The target is a DUF4280 domain-containing protein from Francisellaceae.

Target sequence: MSNFVVNNALLKCSFGTTPTPLTILPKGSLVKGQSQLAATINDHIPMVNIKPFGMCNSPSNPAGMGKPIVPTPCPCVPIIPSPWTPPATKTKVNGQPALLKNAICMCVWGGQISINTPGQMIITAK

Starting minibinder: DDDSDYVVLAERYVEVVEGGTTFTFRVEARRKADGTYSLVIQLLDNGSPPVPVDVSKSDIERFMQ

Predicted structure:
């Protein structure tokens, strides 16, 4: 059981300096929780669903490459090739597994992206 | 540099302000010759490489809104 995630959920990256809101845009039928569009595990597209987390402390981020001091913070360049995991097992939104608060996804530069607040606190799912 | 044949569907510049500094991203939506779609994301301020991300048609449509 975990909270159902909706638009404007607050995300955090383990290498990011600033939390950023999750953006859910209309797709097919409008499925909402507490008047906000419902999220699915496929809502991980950079610059659409997930925007930069401010600066990035990852030594693997190429925005810092070629600099003599590798751990210098560099701009977050969010690249997230895989969906959020684990998926909801019994709840779908427009045919896709729902996104729950316990899910994470990974940035290619090694950052773990997690959900600090799910955007609503009433609805739970499995 | 992976695909030479594609159609550019849209190009957006996204500015992010952090600590009083503005960072500019170029985001290019592409339809590739094999019929799939990508976003190509590049931070412009420091010579960073462009990085492609495979996306669905519906993601492209939402990006272009």
């Amino acid at each position: 059981m975990s909270n159902f995630v909706v638009n404007n959920a607050l995300l955090k990256c383990s290498f990011g300096t600033t939390p950023t809101p999750l953006t859910i845009l209309p797709k097919g039928s409008l499925v909402k929780g507490q008047s906000q569009l419902a999220a699915t595990i496929n809502d991980h597209i950079p610059m659409v669903n997930i925007k930069p987390f401010g600066m990035c402390n990852s030594p693997s981020n190429p925005a810092g490459m070629g600099k003599p001091i590798v751990p210098t913070p560099c701009p977050c360049v969010p690249i997230i090739p895989s969906p959020w995991t684990p998926p909801a097992t019994k709840t779908k939104v427009n045919g896709q597994p729902a996104l729950l608060k316990n899910a994470i996804c990974m940035c290619v530069w090694g950052g773990q992206i997690s959900i600090n607040t799910p955007g609503q606190m009433i609805i739970t799912a499995k | 540099d992976d695909d030479s044949d594609y159609v550019v569907l849209a190009e957006r510049y996204v500015e992010v302000v952090e600590g009083g500094t503005t960072f500019t991203f170029r985001v290019e939506a592409r339809r590739k010759a094999d019929g799939t779609y990508s976003l190509v994301i590049q931070l412009l301020d420091n010579g960073s490489p462009p990085v492609p991300v495979d996306v669905s048609k519906s993601d492209i449509e939402r990006f272009m809104q």

Every structure and every effect on binding described here is computed, not measured.

If Gln42→Arg is applied to the binder, binding is predicted to go down. Gln42, on strand 3, has no steady contact with the target, yet the variant cannot be placed on the target reliably. The contacts do not explain the loss.

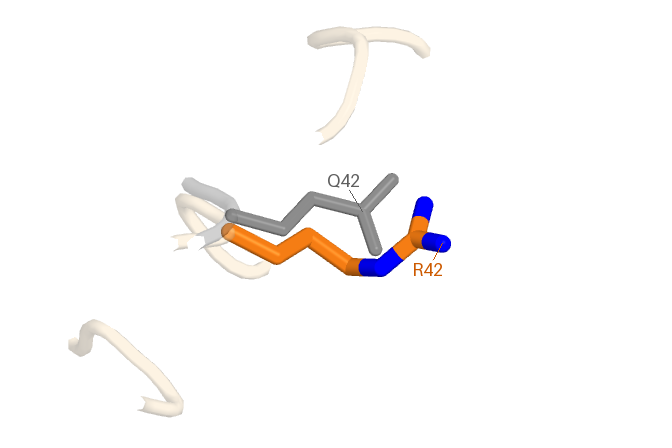
Gln42→Arg, with the old side chain gray and the new one orange; target residues, blue in close-ups, are too distant to appear here. Throughout, dashed lines are the polar contacts of just the one model drawn; the text follows the consensus of the predictions, so the two can differ.

Phe23→Val: a worse binder in the prediction. In the parent sequence, this strand 2 ring rests against the target's Met55 and Pro75. Valine is also hydrophobic but may be too short to span them, and no dependable binding mode emerges.

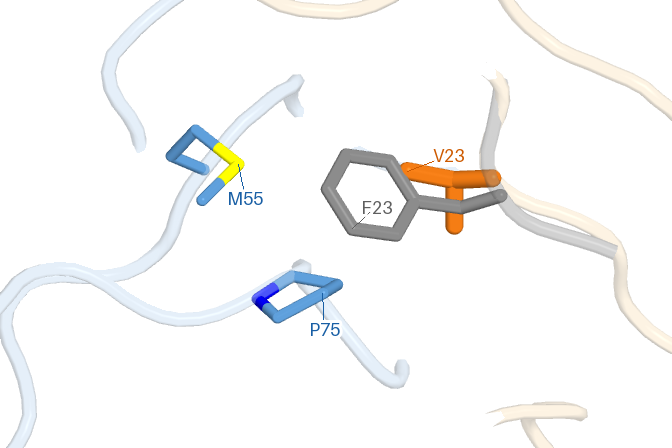
Phe23→Val, overlaid on the parent pose beside target Met55 and Pro75.

According to the prediction, the Phe25→Val variant binds far worse than the parent sequence. Phe25, also on strand 2, fills a hydrophobic patch formed by target Met47, Pro52 and Val77. The variant's placement is uncertain, plausibly because valine leaves much of that patch uncovered.

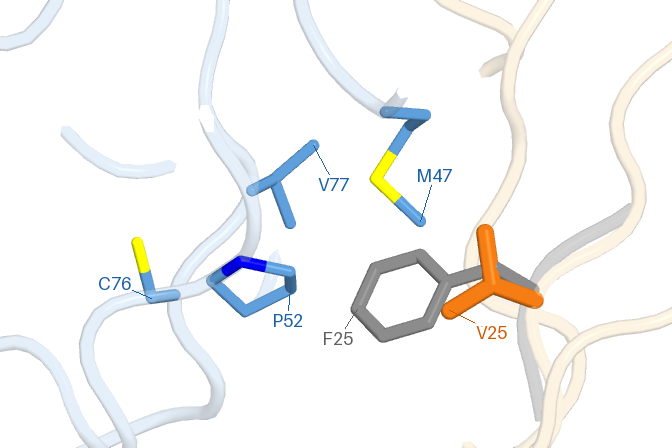
Phe25→Val on the parent pose, with target Met47, Pro52, Cys76 and Val77.

Carrying Glu18→Tyr, Phe25→Met and Ser48→Ala, the modelled complex appears less stable than the parent's. Besides removing the Phe25 ring, these swaps alter Glu18 on strand 1, which lies against target Gly54 and Met55, and a loop serine that grazes target Pro62 and Ala63. No convincing arrangement results, and the individual effects cannot be separated.

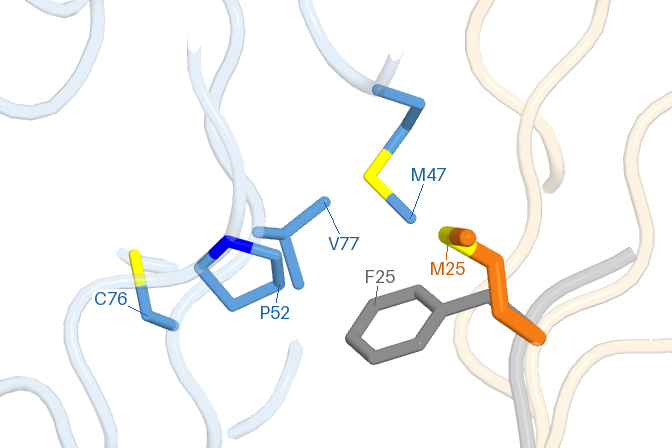
Phe25→Met superposed on the parent pose, near target Met47, Pro52 and Val77.

With Glu18→Ile, Leu43→Asn and Arg62→Gln applied, predicted binding stays about flat. Ile18 still covers target Gly54 and Met55. On strand 3, Leu43 packs against target Pro75 and Val77, whereas Asn43 only brushes Pro75. In the helix, Arg62 contacts target Leu25 and Lys27 and forms a salt bridge with Asp43, at the price of sitting near Lys27's positive charge. Neutral Gln62 instead hydrogen-bonds to target Lys27 and Asn49 and leans on Ile45. Gains and losses may cancel, and the parent sequence is kept.

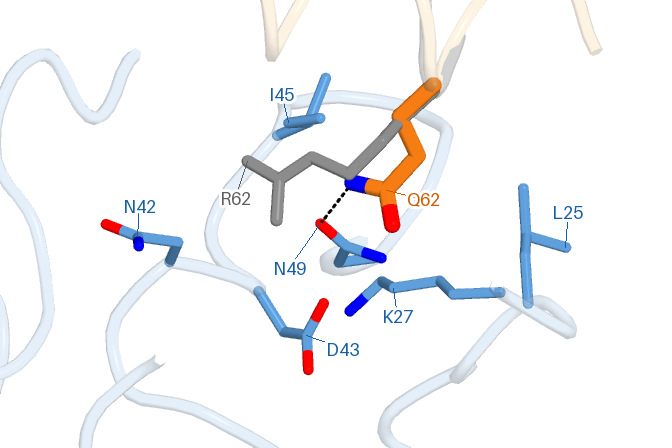
Arg62→Gln, with the old binder laid onto the new pose, among target Leu25, Lys27, Asp43, Ile45 and Asn49.

Phe23→Trp, Leu43→Asn and Ile60→Val: a far worse binder by prediction, with no trustworthy pose. Binder Phe23 and Leu43 both touch target Pro75, so enlarging one while making the other polar may spoil their shared packing. Ile60, in the helix, has no steady target contact in the parent.

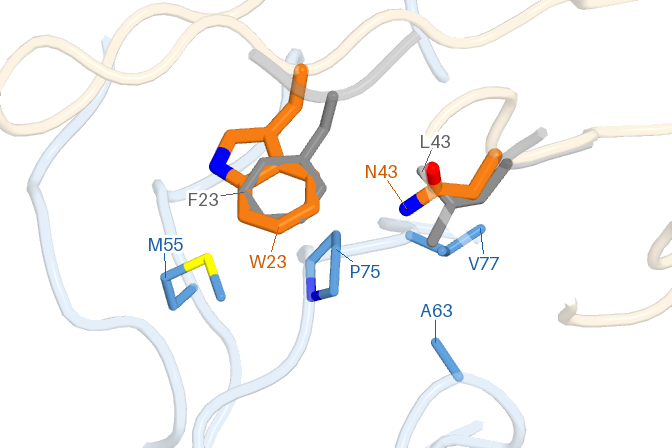
Phe23→Trp and Leu43→Asn, with target Met55, Ala63, Pro75 and Val77.

The Glu18→Gln variant is predicted to bind about as well as the parent sequence. Glutamine keeps the packing against target Gly54 and Met55 and adds a hydrogen bond to target Thr18. The negative charge seems dispensable, but the new bond brings no evident benefit, and the swap is not kept.

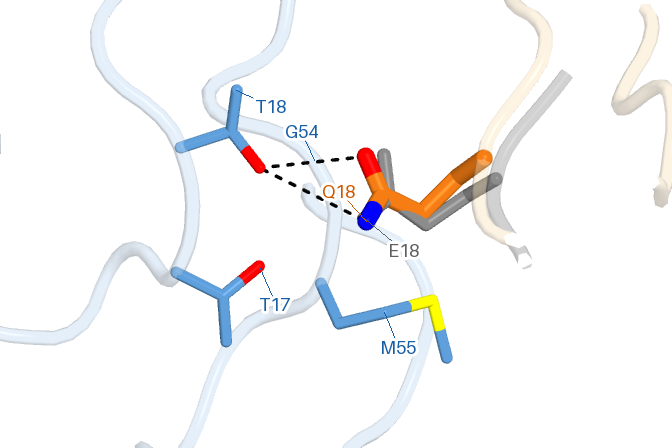
Glu18→Gln beside target Thr17, Thr18, Gly54 and Met55.

Carrying Arg12→Lys, Phe25→Tyr and Val53→Asp, the computed complex appears far less stable, and its geometry is unresolved. Arg12, on strand 1, has no steady contact to lose. Tyr25 would bring a hydroxyl to the hydrophobic patch, and Asp53 a charge to where the strand 4 valine meets target Pro46 and Ile79. Burying either could be costly.

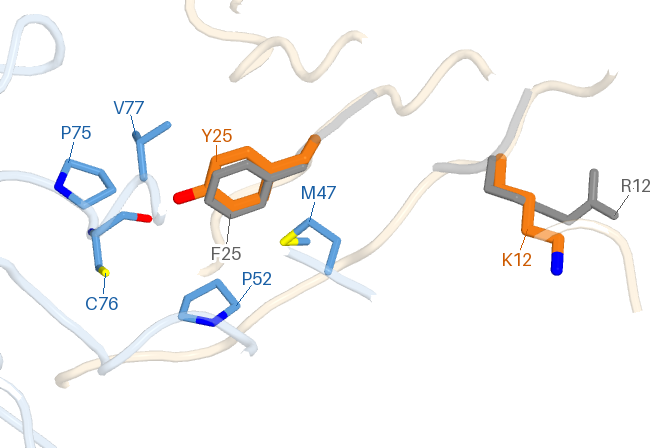
Phe25→Tyr and Arg12→Lys on the parent pose, with target Met47, Pro52, Pro75 and Val77.

If Phe25→Met is applied alone, predicted binding falls sharply and the binder finds no clear seat. Methionine is large and hydrophobic, yet like valine it fails to replace phenylalanine. This suggests that target Met47, Pro52 and Val77 favor a flat, rigid ring.

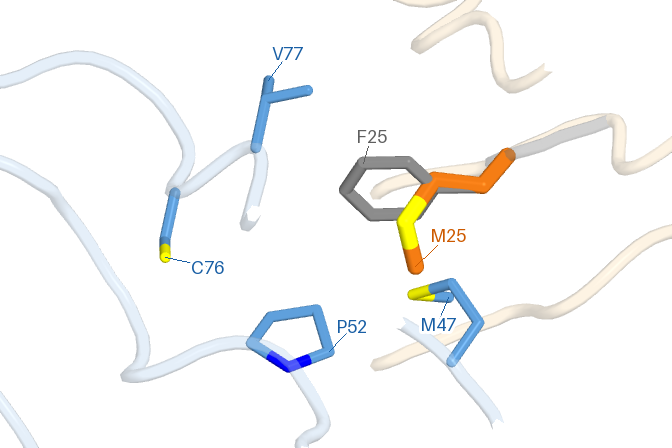
Phe25→Met overlaid on the parent pose, facing target Met47, Pro52, Cys76 and Val77.

Phe23→Trp, Pro49→Glu and Phe63→Leu: a predicted loss of binding. In the parent sequence, Phe23 meets target Met55 and Pro75, loop residue Pro49 meets target Pro62, and helix residue Phe63 meets target Val48. Without a reliable structure for the variant, any of these sites could be responsible.

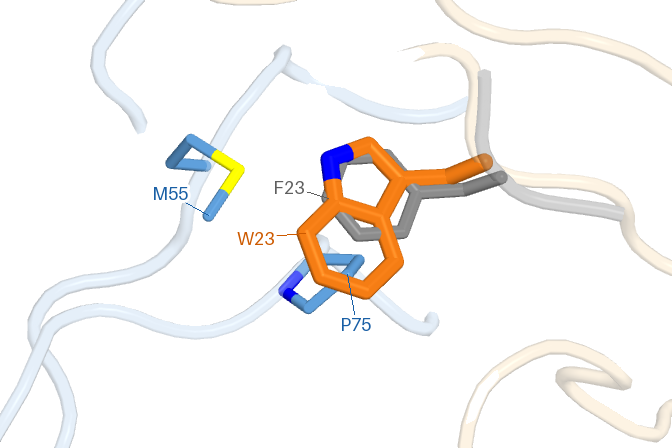
Phe23→Trp next to target Met55 and Pro75.

According to the prediction, the variant with Val16→Lys, Leu43→Ile and Val55→Leu binds far worse than the parent sequence. Its placement is unclear. Lysine would put a charge where Val16, on strand 1, rests on target Pro52. The milder swaps may matter too, reshaping side chains that touch target Pro75 and Val77 (Leu43) and Ile45 (Val55).

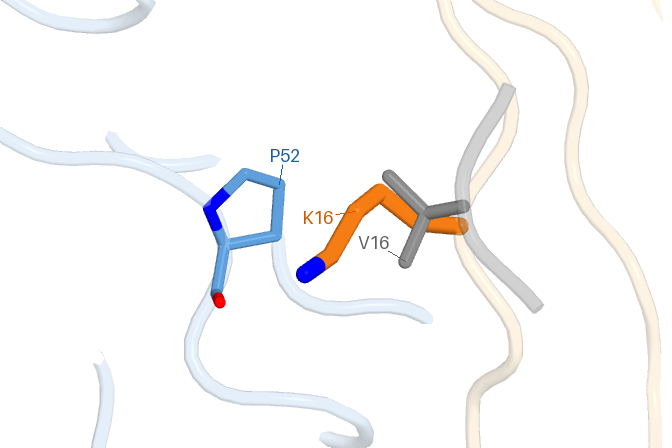
Val16→Lys on the parent pose, beside target Pro52.

Carrying Glu15→Asp, the modelled complex appears more stable than the parent's. Neither side chain at this strand 1 position touches the target steadily, so the contacts offer no explanation. Asp15 becomes part of the parent sequence.

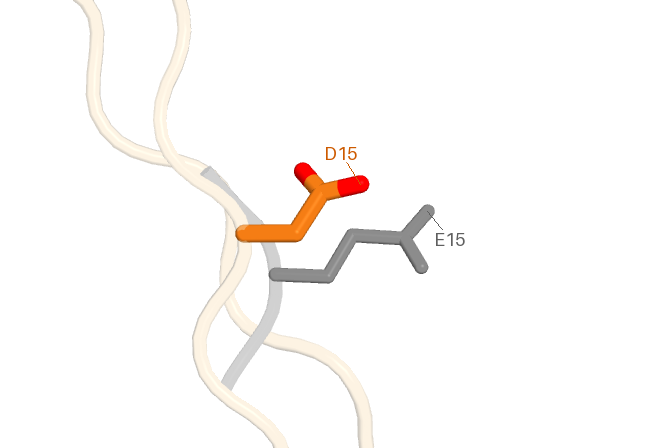
Glu15→Asp, with no target residue near enough to draw.

If Val14→Ala, Phe25→Leu and Val55→Ile are applied, binding is expected to go down. The binder shifts on the target. Leu25 keeps target Met47 but trades Pro52 and Val77 for Pro75, while Ala14 touches target Pro52 as well as Met47. Binder residue 55 moves from target Ile45 to Ile79, and binder Ile41 loses target Pro46 and Met47. Loss of the ring may drive the slippage, though this variant does not isolate it.

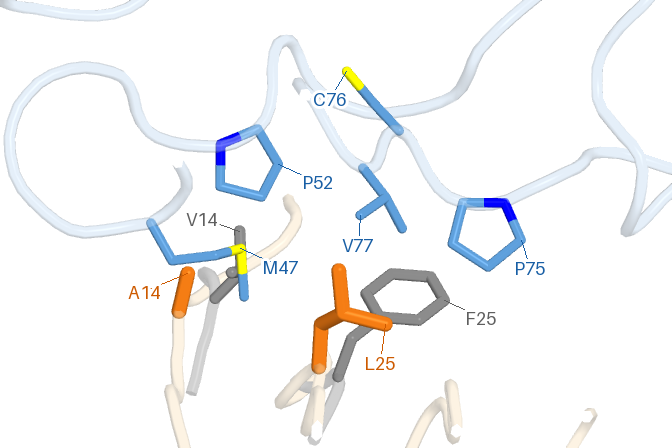
Phe25→Leu and Val14→Ala, with the old binder on the new pose, near target Met47, Pro52, Pro75 and Val77.

Pro49→Ala: a far worse binder in the prediction. The parent's proline lies against target Pro62, whereas the alanine variant has no well-defined pose. Proline also restricts the backbone, so the swap may both remove a contact and loosen the loop.

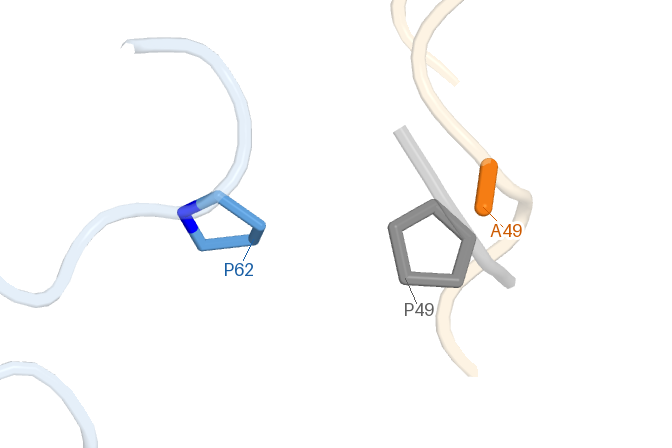
Pro49→Ala beside target Pro62.

The Val53→Asn variant is predicted to bind better than the parent sequence. Asparagine preserves valine's packing against target Pro46 and Ile79 and adds a hydrogen bond to the backbone of target Ile80. Satisfying a backbone group beside a hydrophobic surface probably accounts for the gain. Asn53 is carried forward with Asp15.

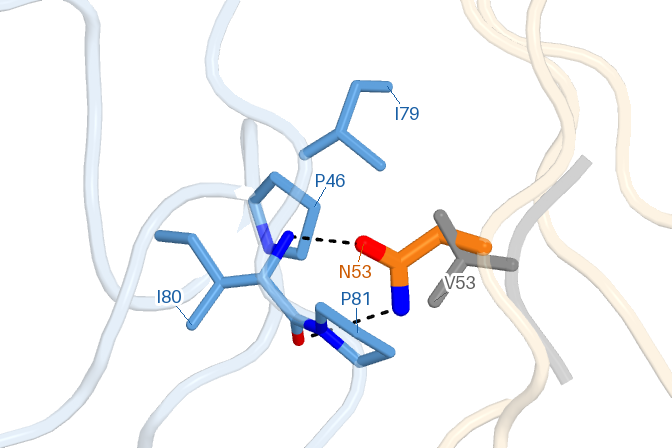
Val53→Asn, with target Pro46, Ile79, Ile80 and Pro81.

Carrying Glu18→Ala, the computed complex appears far less stable than the parent's. The binder shifts, and residue 18 leaves target Gly54 and Met55 to graze Ile79 and Val108. Binder Pro49 and Arg62 come away from target Pro62 and Lys27, and a backbone hydrogen bond between binder Asn46 and target Lys67 disappears. The cost seems to lie in this wider rearrangement.

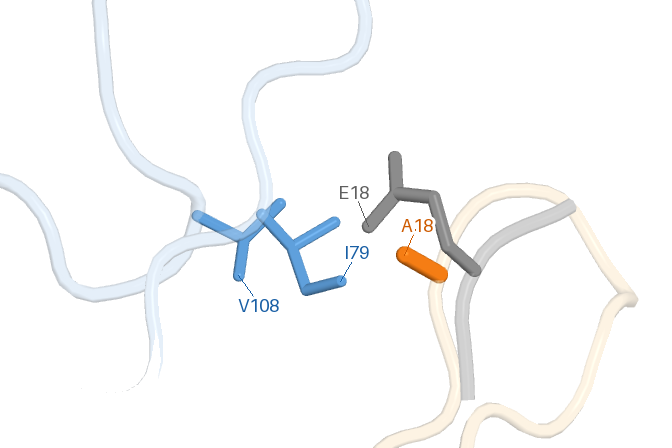
Glu18→Ala, with the old binder on the new pose, near target Ile79 and Val108.

If Glu18→Ala, Phe23→Asn and Met64→Lys are applied together, predicted binding goes up. Here Ala18 stays against target Gly54 and Met55. Asn23 keeps target Pro75 but gives up Met55, and helix position 64 has no steady contact before or after. Alanine alone was damaging, so its effect evidently depends on the accompanying swaps, in a way the contacts do not explain. All three enter the parent sequence.

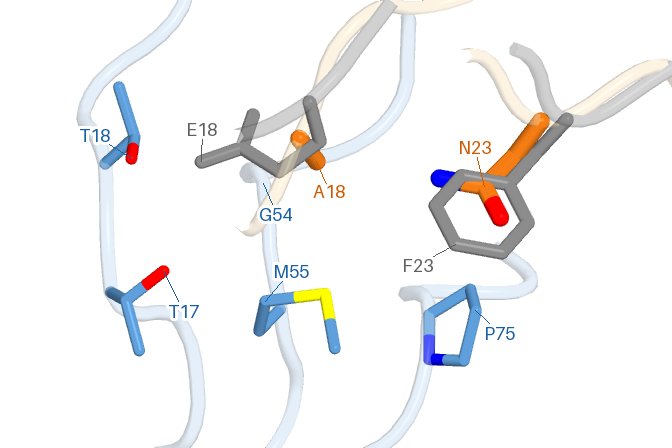
Glu18→Ala and Phe23→Asn, with target Thr17, Thr18, Gly54, Met55 and Pro75.

Asp45→Ser, Asn53→Leu and Ser56→Asp: a worse binder by prediction. Leu53 touches target Pro46 and Pro81 but loses the Ile79 packing and the hydrogen bond to Ile80. Binder loop residue 45 gives up a glancing contact with target Ala63, while position 56, on strand 4, has no steady contact either way.

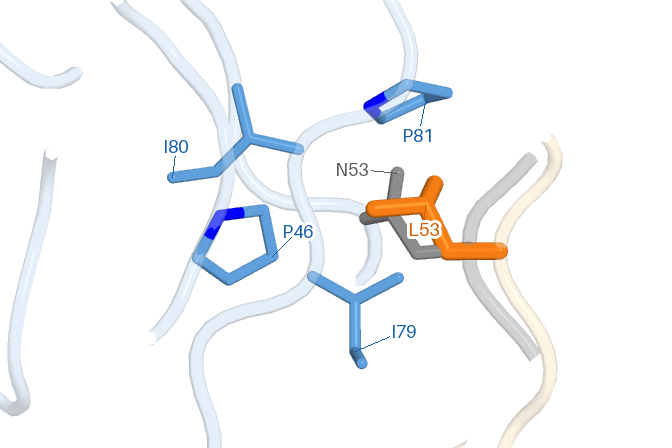
Asn53→Leu among target Pro46, Ile79, Ile80 and Pro81.

According to the prediction, the variant with Asn53→Leu alone binds worse than the parent sequence. Leucine again exchanges target Ile79 and the Ile80 backbone bond for Pro81, so this swap suffices for a loss. Asparagine outperforms both valine and leucine, suggesting that its hydrogen bond is worth more here than hydrophobic bulk.

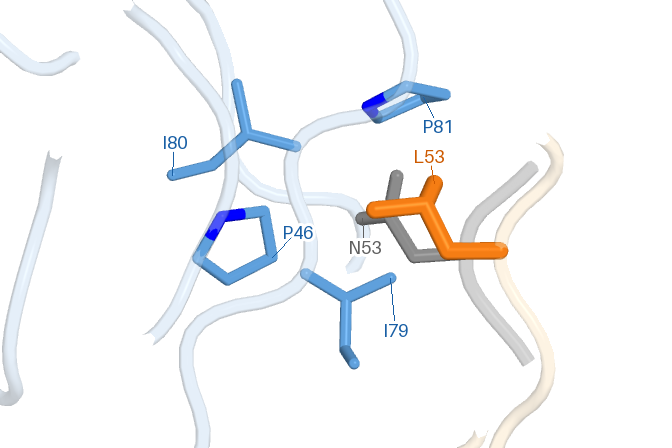
The single swap Asn53→Leu, with target Pro46, Ile79, Ile80 and Pro81.

The best design overall carries Glu15→Asp, Glu18→Ala, Phe23→Asn, Val53→Asn and Met64→Lys. It is predicted to bind far better than the starting design, with a confidently modelled interface.

Final sequence: DDDSDYVVLAERYVDVVAGGTTNTFRVEARRKADGTYSLVIQLLDNGSPPVPNDVSKSDIERFKQ

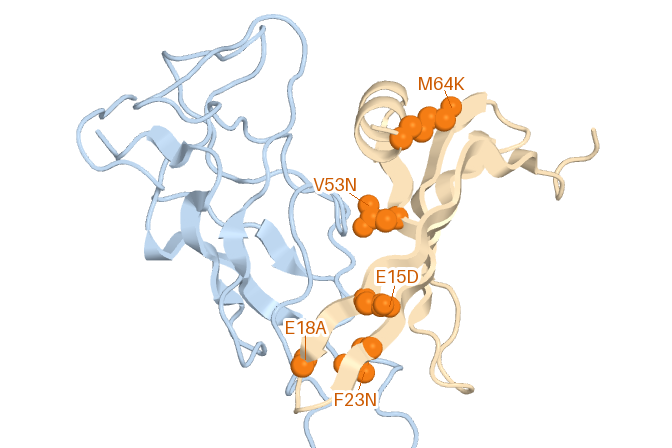
The final complex, with the target pale blue, the binder pale orange and side chains that differ from the start as orange spheres.

The predictions favor a binder that lays a hydrophobic sheet across the target's proline-rich loops. At its center, Phe25 covers target Met47, Pro52 and Val77, surrounded by the binder's aliphatic Val14, Val16, Val27, Ile41 and Leu43. Proline is favored at binder position 49, against target Pro62, and asparagine at 53, where it can both pack and hydrogen-bond to the target's Ile80 backbone. From the helix, Asp59, Arg62 and Phe63 extend the interface to target Ile45, Lys27 and Val48, though none is tested alone. Asp15 helps for reasons the contacts do not reveal, and Ala18, Asn23 and Lys64 are supported only as a set.

The predictions argue against replacing Phe25, against alanine at 49 or leucine at 53, and against introducing Ala18, Val23 or Arg42 on its own. Charges facing the hydrophobic surface, at binder positions 16, 49 or 53, also look unfavorable, although that evidence comes only from combined swaps.